Antibody Fv mutants against an ABM domain-containing protein

The target is an ABM domain-containing protein from Pseudomonadaceae, and the sequence used here may be a single domain of it.

Target sequence: MNQAVRVVALLQAREGRAAEVERLLLACVQPSRAEDGCLSYVLHRSLDEAGRFVFVERWADRDAIERHRRMPHYRAMADAVADLLADRQVFLLEELPAASLSPVDPEPTRPHEE

The binder is an antibody Fv with heavy (HC) and light (LC) variable domains.

Starting design: VH: QVQLQESGPGLVKPSETLSLTCTVSGFSVSDYSNHWVRQAPGKGLEWLGVIEDDGDISYNTPFTSRLTISVDTSKNQFSLKLSSVTAADTAVYYCARQYSGALAHWGQGTLVTVSS VL: EIVLTQSPDFQSVTPKEKVTITCRASQSIVFFLHWYQQKPDQSPKLLIKHAFTLESGIPSRFSGSGSGTDFTLTINSLEAEDAATYYCQQNYMKPWTFGQGTKLEIK

Computed backbone of the complex, before any changes:
């Protein structure tokens, strides 16, 4: 089965710093896409919150993410934005497939949907 | 007010250890990456190393066997030790604070002369 | 290691002239290049970060440009107080490196 790791990184620029943060985050996009083990790497701007940016990423495994965090383009970007961000959260994620659950010992059976 | 100030002996004998301390104020030494840079008389700037805000340390390649950088959070200081010095280590030594990826704040520099 | 090569090493300039200093990197550093000014017996002073962002408090006659391997510091209408040595520096990759410096003199 697919063992890809998904990453969502949420970044909030400090007041008045959104354009500078956007430029610095964009510098990381193409070099990251060129890394071994990078399956996708996409930067987004929020439509609802000014200065909010989101990376949505897919990596082959956790080792690829660890190598990514040591890459020059990542370190240079991280150093540059460190004092320009009001908030930063990073989530490493496993996809939950939408599938029927296997039966276990019976308890109440769930209603049949038509 | 962000301030950095280097201190230590101005004269060190060959083969001994050069020891310098940077005292910082206006910020906690552990909240930022802090650097050592030197400049031999009449020469350019040479990066020596950094202690990162997460405690990671990196040294410039020629210095990996001789250079030690450390931090004392309780005194708000970080320090440099350079062992086995020669006349080639005579220089003005600067400490500097990293801000947004650049060396935005510098100490005044201290001249260290290596001589018998 | 990324080598930064500045040009020229030395330039004698007249006040109010436009001055251009270049910095060439041995490999792409994107725009992770910074410029510093150093006057005699003083510490270096940050002028420009990330190729073109002017540091707070620096006069607008200073500007920077470039990306990849070729970068330029420009001083429009030089002032006498701008006589100094100028250094480029990269933080794209450790070890961090400086250019060899460009000394500007008046007259």
């Amino acid at each position: 089965m697919n063992q890809a790791v998904r990453v969502v990184a949420l970044l909030q620029a400090r007041e008045g710093r959104a354009a500078e943060v956007e430029r610095l985050l964009l510098a990381c996009v193409q070099p990251s896409r060129a890394e071994d083990g990078c399956l996708s790497y996409v930067l987004h701007r929020s439509l609802d919150e000014a200065g909010r940016f989101v990376f949505v990423e897919r990596w082959a495994d956790r080792d690829a993410i660890e190598r990514h965090r040591r890459m020059p383009h990542y370190r240079a970007m991280a150093d540059a934005v460190a004092d320009l961000l009001a908030d930063r959260q990073v989530f490493l994620l496993e996809e939950l497939p939408a599938a029927s659950l296997s039966p276990v010992d019976p308890e109440p059976t769930r209603p049949h949907e038509e | 007010q962000v301030q950095l100030q280097e201190s230590g002996p101005g004269l060190v004998k060959p083969s001994e250890t050069l020891s310098l301390t940077c005292t910082v104020s206006g910020f906690s030494v552990s909240d930022y990456s802090n650097h050592w840079v030197r400049q031999a008389p009449g020469k350019g700037l040479e990066w020596l190393g950094v202690i990162e805000d997460d405690g990671d340390i990196s040294y410039n390649t020629p210095f990996t066997s001789r250079l030690t950088i450390s931090v004392d959070t309780s005194k708000n200081q970080f320090s440099l030790k350079l062992s086995s010095v020669t006349a080639a280590d005579t220089a003005v030594y600067y400490c500097a604070r990293q801000y947004s990826g650049a060396l935005a704040h510098w100490g005044q520099g201290t001249l260290v002369t290596v001589s018998s | 290691e990324i080598v930064l090569t500045q040009s020229p090493d030395f330039q004698s300039v007249t006040p109010k002239e436009k001055v251009t200093i270049t910095c060439r990197a041995s490999q792409s550093i994107v725009f992770f290049l910074h410029w510093y000014q150093q006057k005699p017996d003083q510490s270096p002073k940050l002028l420009i970060k990330h190729a073109f962002t002017l540091e707070s408090g620096i006069p607008s006659r200073f500007s920077g440009s470039g990306s990849g391997t070729d970068f330029t510091l420009t001083i429009n209408s030089l002032e006498a107080e701008d006589a100094a040595t100028y250094y480029c520096q990269q933080n794209y990759m450790k070890p961090w490196t400086f250019g060899q410096g460009t000394k500007l003199e008046i007259k």

The site covers two helical stretches of the target, R17 to P31 and P72 to L84. It mixes nonpolar residues such as L24, A27 and A76 with charged ones such as R23, D79 and D83. Binder residues are marked HC or LC, and unmarked residues belong to the target. Numbering is sequential along each chain and follows no antibody scheme. All structures and binding effects here are computed, not measured.

1. Change: LC Y92->P, in CDR-L3 of the starting design. Verdict: predicted to destabilize binding. The tyrosine rests against target P72 and H73. The proline mutant cannot be placed reliably, so its contacts are unknown, but proline lacks the aromatic ring and also constrains the backbone. The starting design remains the current lead.

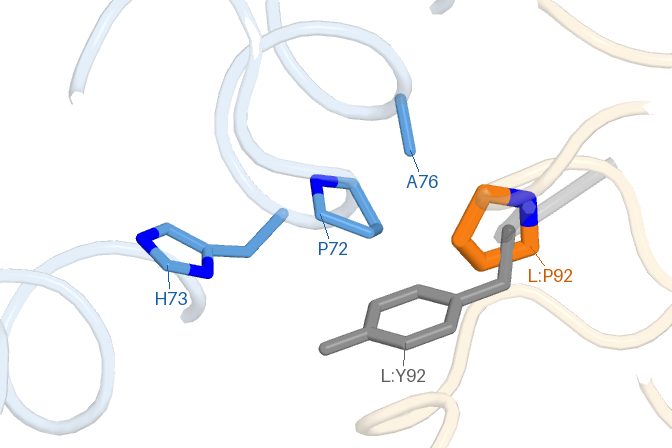
LC Y92->P beside P72, H73 and A76, with the old side chain in gray, the new one in orange and target residues in blue. These views use one predicted model apiece and draw its polar contacts as dashes; the description keeps to bonds found in a majority of the models.

2. After LC Y92->D, the predicted affinity for the target is lower than the current lead's. Again the modelled arrangement is uncertain. A short, charged aspartate is probably a poor substitute for a ring lying against P72 and H73.

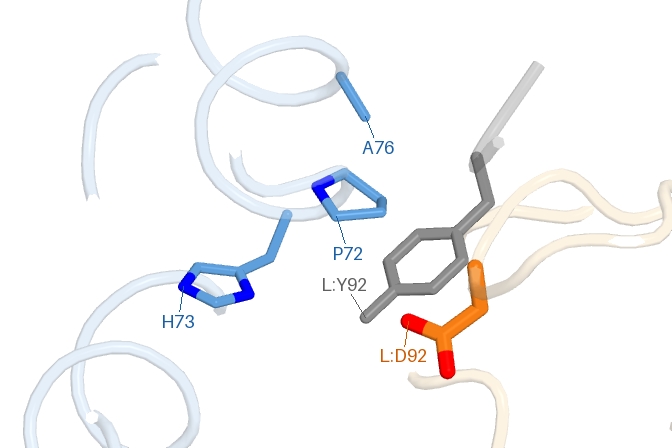
LC Y92->D with target P72, H73 and A76.

3. In the LC F52->I mutant, binding is predicted to be far stronger than in the current lead. This CDR-L2 position lies against R23 both before and after, while HC S100 gains a hydrogen bond to the backbone of A80. The smaller, branched side chain may let the Fv settle better, though the contacts do not fully explain so large a gain. The mutant becomes the current lead.

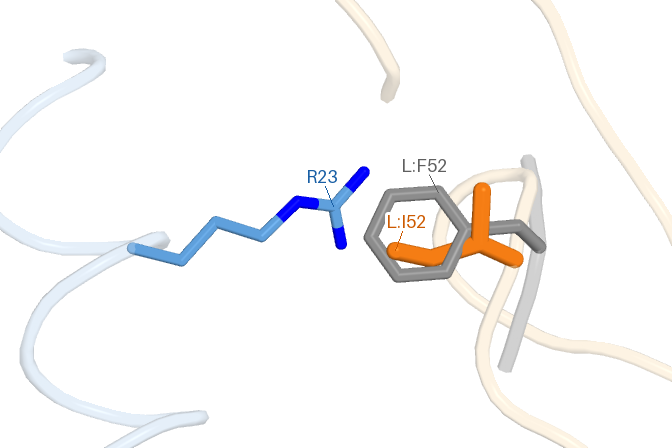
LC F52->I with target R23.

4. Change: HC E52->Y, in CDR-H2. Verdict: predicted to be about neutral for binding. The glutamate forms a salt bridge with R75 but sits near the like charge of D79. Tyrosine removes both attraction and repulsion, which may cancel, and only grazes D79. Shifts elsewhere are also mixed, including added packing on L84 and A76 and a lost backbone hydrogen bond between HC G101 and D79. The change is not kept.

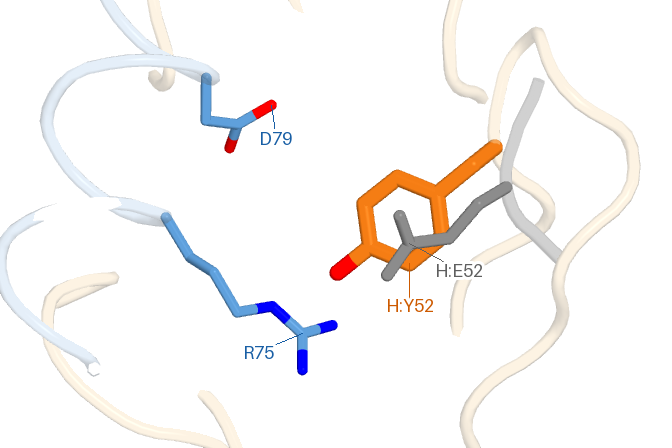
HC E52->Y with target R75 and D79.

5. After LC Y92->V, the computed affinity is far lower than the current lead's. No dependable structure emerges. Valine is nonpolar but short, which suggests that hydrophobicity alone cannot replace the tyrosine's reach across P72 and H73.

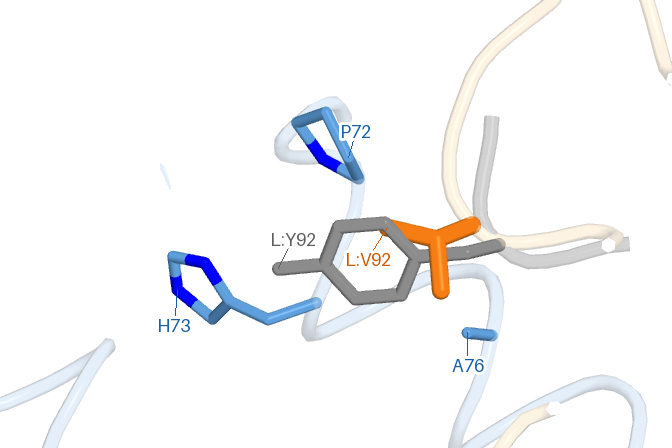
LC Y92->V with target P72, H73 and A76.

6. In the LC Y92->K mutant, modelled binding is far weaker than in the current lead. The lysine's position is uncertain. It has length, but a flexible chain with a charged tip presumably offers P72 and H73 little of the flat surface that tyrosine does.

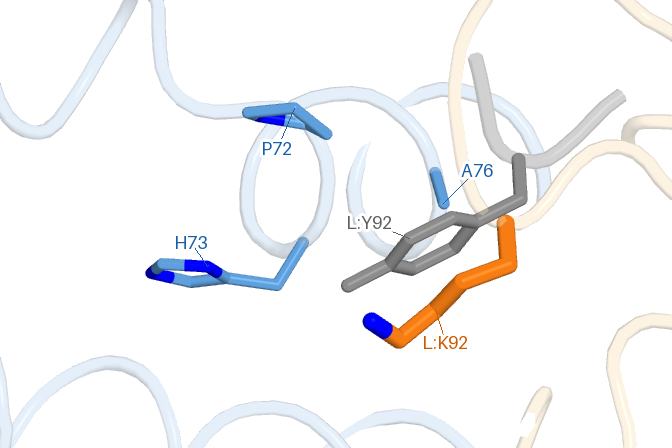
LC Y92->K with target P72, H73 and A76.

7. Change: LC K49->R, in the framework next to CDR-L2. Verdict: predicted to stabilize binding greatly. Both side chains sit near the positive R17, but arginine also forms a salt bridge with E20, probably helped by its longer reach and broad guanidinium group. The heavy chain gains contacts too: HC Q98 hydrogen bonds to D79, HC Y99 does so to R17, and HC S100 meets L84. The change is carried forward.

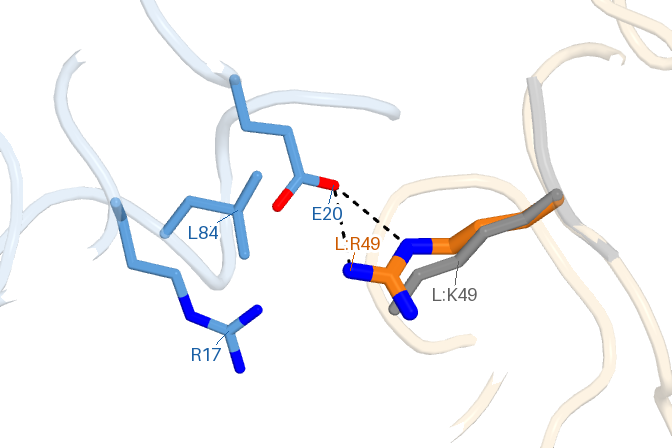
LC K49->R with target R17, E20 and L84.

8. After LC Y92->K, now made alongside LC R49, the predicted affinity is again far lower than the current lead's. The tyrosine here covers P72, H73 and A76, and the mutant has no trustworthy binding geometry. The gain near E20 apparently cannot make up for losing the ring, so the tyrosine stays.

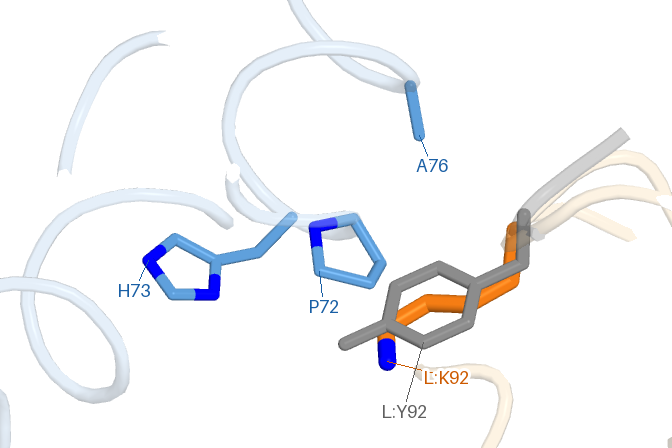
LC Y92->K with target P72, H73 and A76.

9. In the LC F31->I mutant, binding is expected to be stronger than in the current lead. This CDR-L1 residue contacts R23, L24 and A27 with either side chain. Its neighbor LC V30 now reaches A27, while HC Q98 loses its hydrogen bond to D79. The less bulky isoleucine may let the loop fit the helix more closely. This mutant becomes the current lead.

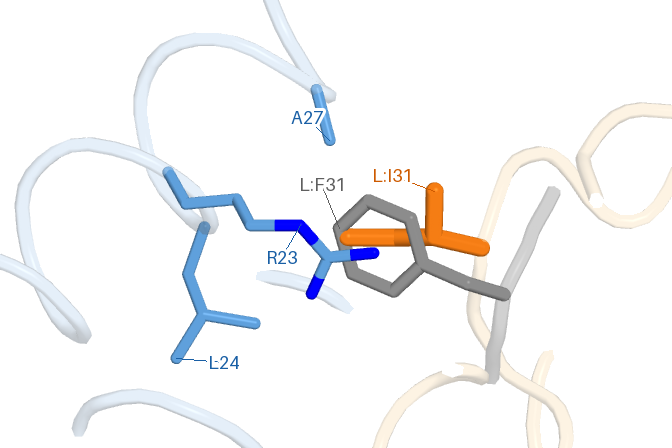
LC F31->I with target R23, L24 and A27.

10. Change: LC H50->P, in CDR-L2. Verdict: predicted to destabilize binding. Proline retains the backbone hydrogen bond to R23 and the contact with L24, but no longer reaches A80. LC T53 picks up E20 and R23, whereas HC Y99 loses its hydrogen bond to R17 and HC S100 loses A80 and L84. Histidine may help seat the Fv by spanning both helical stretches, and it stays.

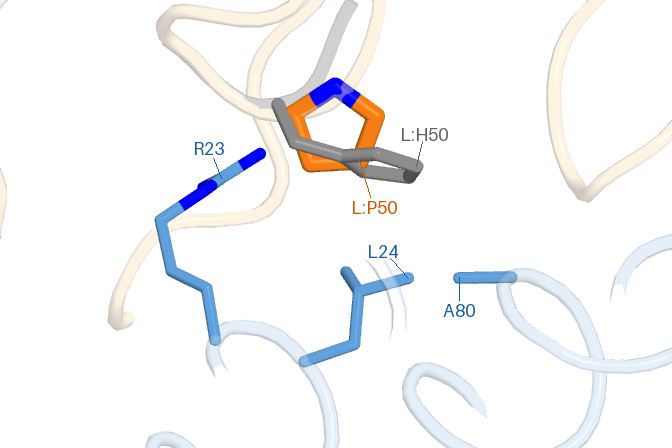
LC H50->P with target R23, L24 and A80.

11. After HC Y99->D, in CDR-H3, the computed affinity is lower than the current lead's. Tyrosine hydrogen bonds to R17 and lies across D83 and L84. Aspartate only brushes D83, and HC S100 again loses A80 and L84. The short acid probably covers too little surface, and its charge is ill suited to D83.

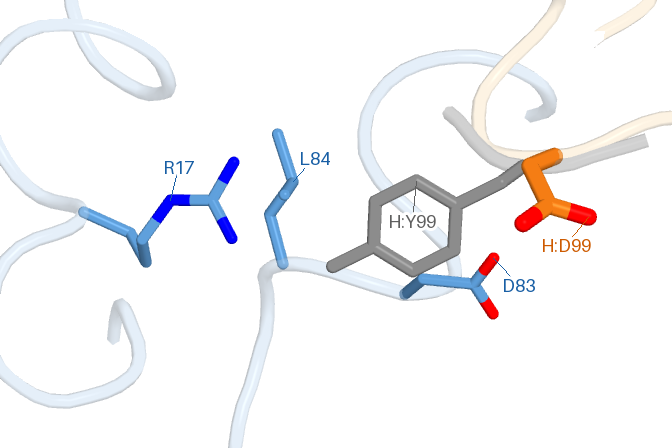
HC Y99->D with target R17, D83 and L84.

12. In the HC Y99->R mutant, predicted binding is weaker than in the current lead. Arginine stays against D83 and forms a salt bridge with it, while HC E52 pairs with R75 and HC S100 adds a hydrogen bond to D83. However, the hydrogen bonds to R17 and A80 disappear, as does the loop's packing on L84. The new polar contacts apparently do not repay those losses.

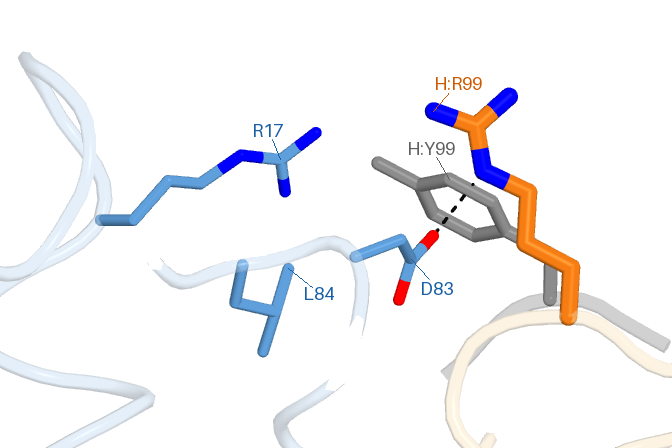
HC Y99->R with target R17, D83 and L84.

13. Change: HC Y99->H. Verdict: predicted to destabilize binding. The smaller ring keeps the D83 contact but loses R17 and L84. The hydrogen bonds from HC S100 to A80 and HC G101 to D79 also go. A ring alone seems insufficient here, and the current lead keeps tyrosine.

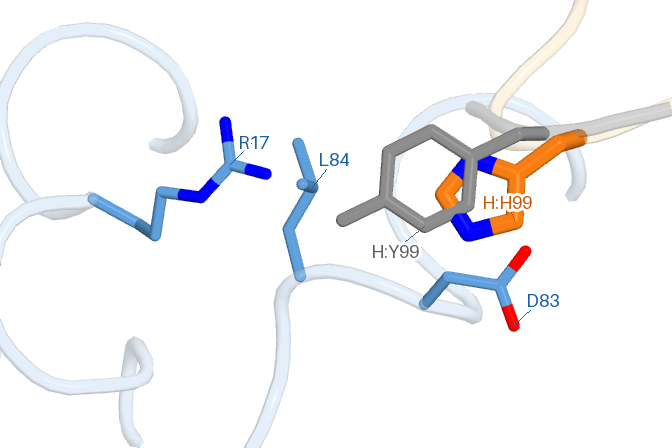
HC Y99->H with target R17, D83 and L84.

14. After LC N91->R, in CDR-L3, the predicted affinity is about the same as the current lead's. Asparagine makes only glancing contact with A76 and D79, whereas arginine forms a salt bridge with D79. HC Q98 regains its hydrogen bond to D79 and LC F32 meets A80, but HC G101 loses its backbone bond to D79. That loss and the cost of stripping water from the charges may offset the gains. The change is not kept.

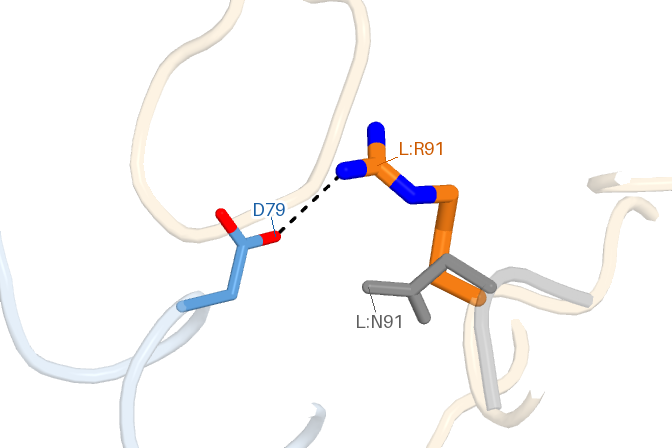
LC N91->R with target D79.

15. In the HC S100->A mutant, modelled binding is about as strong as in the current lead. Alanine preserves this CDR-H3 position's backbone hydrogen bond to D83 and its packing on L84. The hydroxyl's bond to A80 is lost, as is the one from HC Y99 to R17, suggesting that neither contributes much overall. Serine is retained.

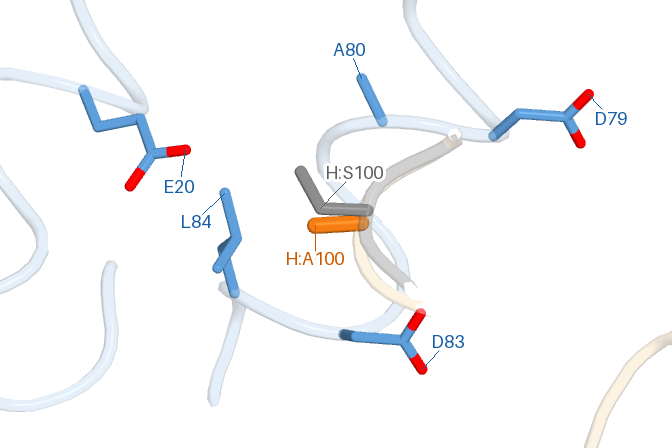
HC S100->A with target E20, D79, A80, D83 and L84.

The best design overall is mutant 9, which combines LC F52->I, LC K49->R and LC F31->I. It is predicted to bind far better than the starting design, and its interface is modelled with confidence.

Final design: VH: QVQLQESGPGLVKPSETLSLTCTVSGFSVSDYSNHWVRQAPGKGLEWLGVIEDDGDISYNTPFTSRLTISVDTSKNQFSLKLSSVTAADTAVYYCARQYSGALAHWGQGTLVTVSS VL: EIVLTQSPDFQSVTPKEKVTITCRASQSIVIFLHWYQQKPDQSPKLLIRHAITLESGIPSRFSGSGSGTDFTLTINSLEAEDAATYYCQQNYMKPWTFGQGTKLEIK

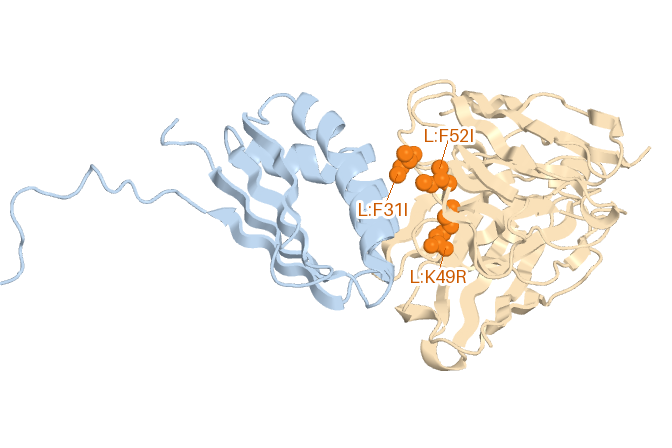
The final complex, with the target in pale blue, the binder in pale orange and side chains that differ from the start as orange spheres.

Along the target's first helical stretch, the predictions favor branched aliphatic side chains over phenylalanine: LC I31 against R23, L24 and A27, and LC I52 against R23. They also favor LC R49 over lysine, with a salt bridge to E20, and LC H50 over proline between L24 and A80.

Along the second stretch they favor two tyrosines, LC Y92 on P72 and H73, and HC Y99 on D83 and L84. They argue against proline, aspartate and especially valine or lysine in place of LC Y92. They also argue against aspartate, arginine or histidine in place of HC Y99, none of which reaches L84. HC S100 tolerates alanine, HC E52 tyrosine and LC N91 arginine. New salt bridges to D79 or D83 bring no net predicted gain in these mutants, so the predictions favor keeping the tyrosine packing over trading it for charge pairs.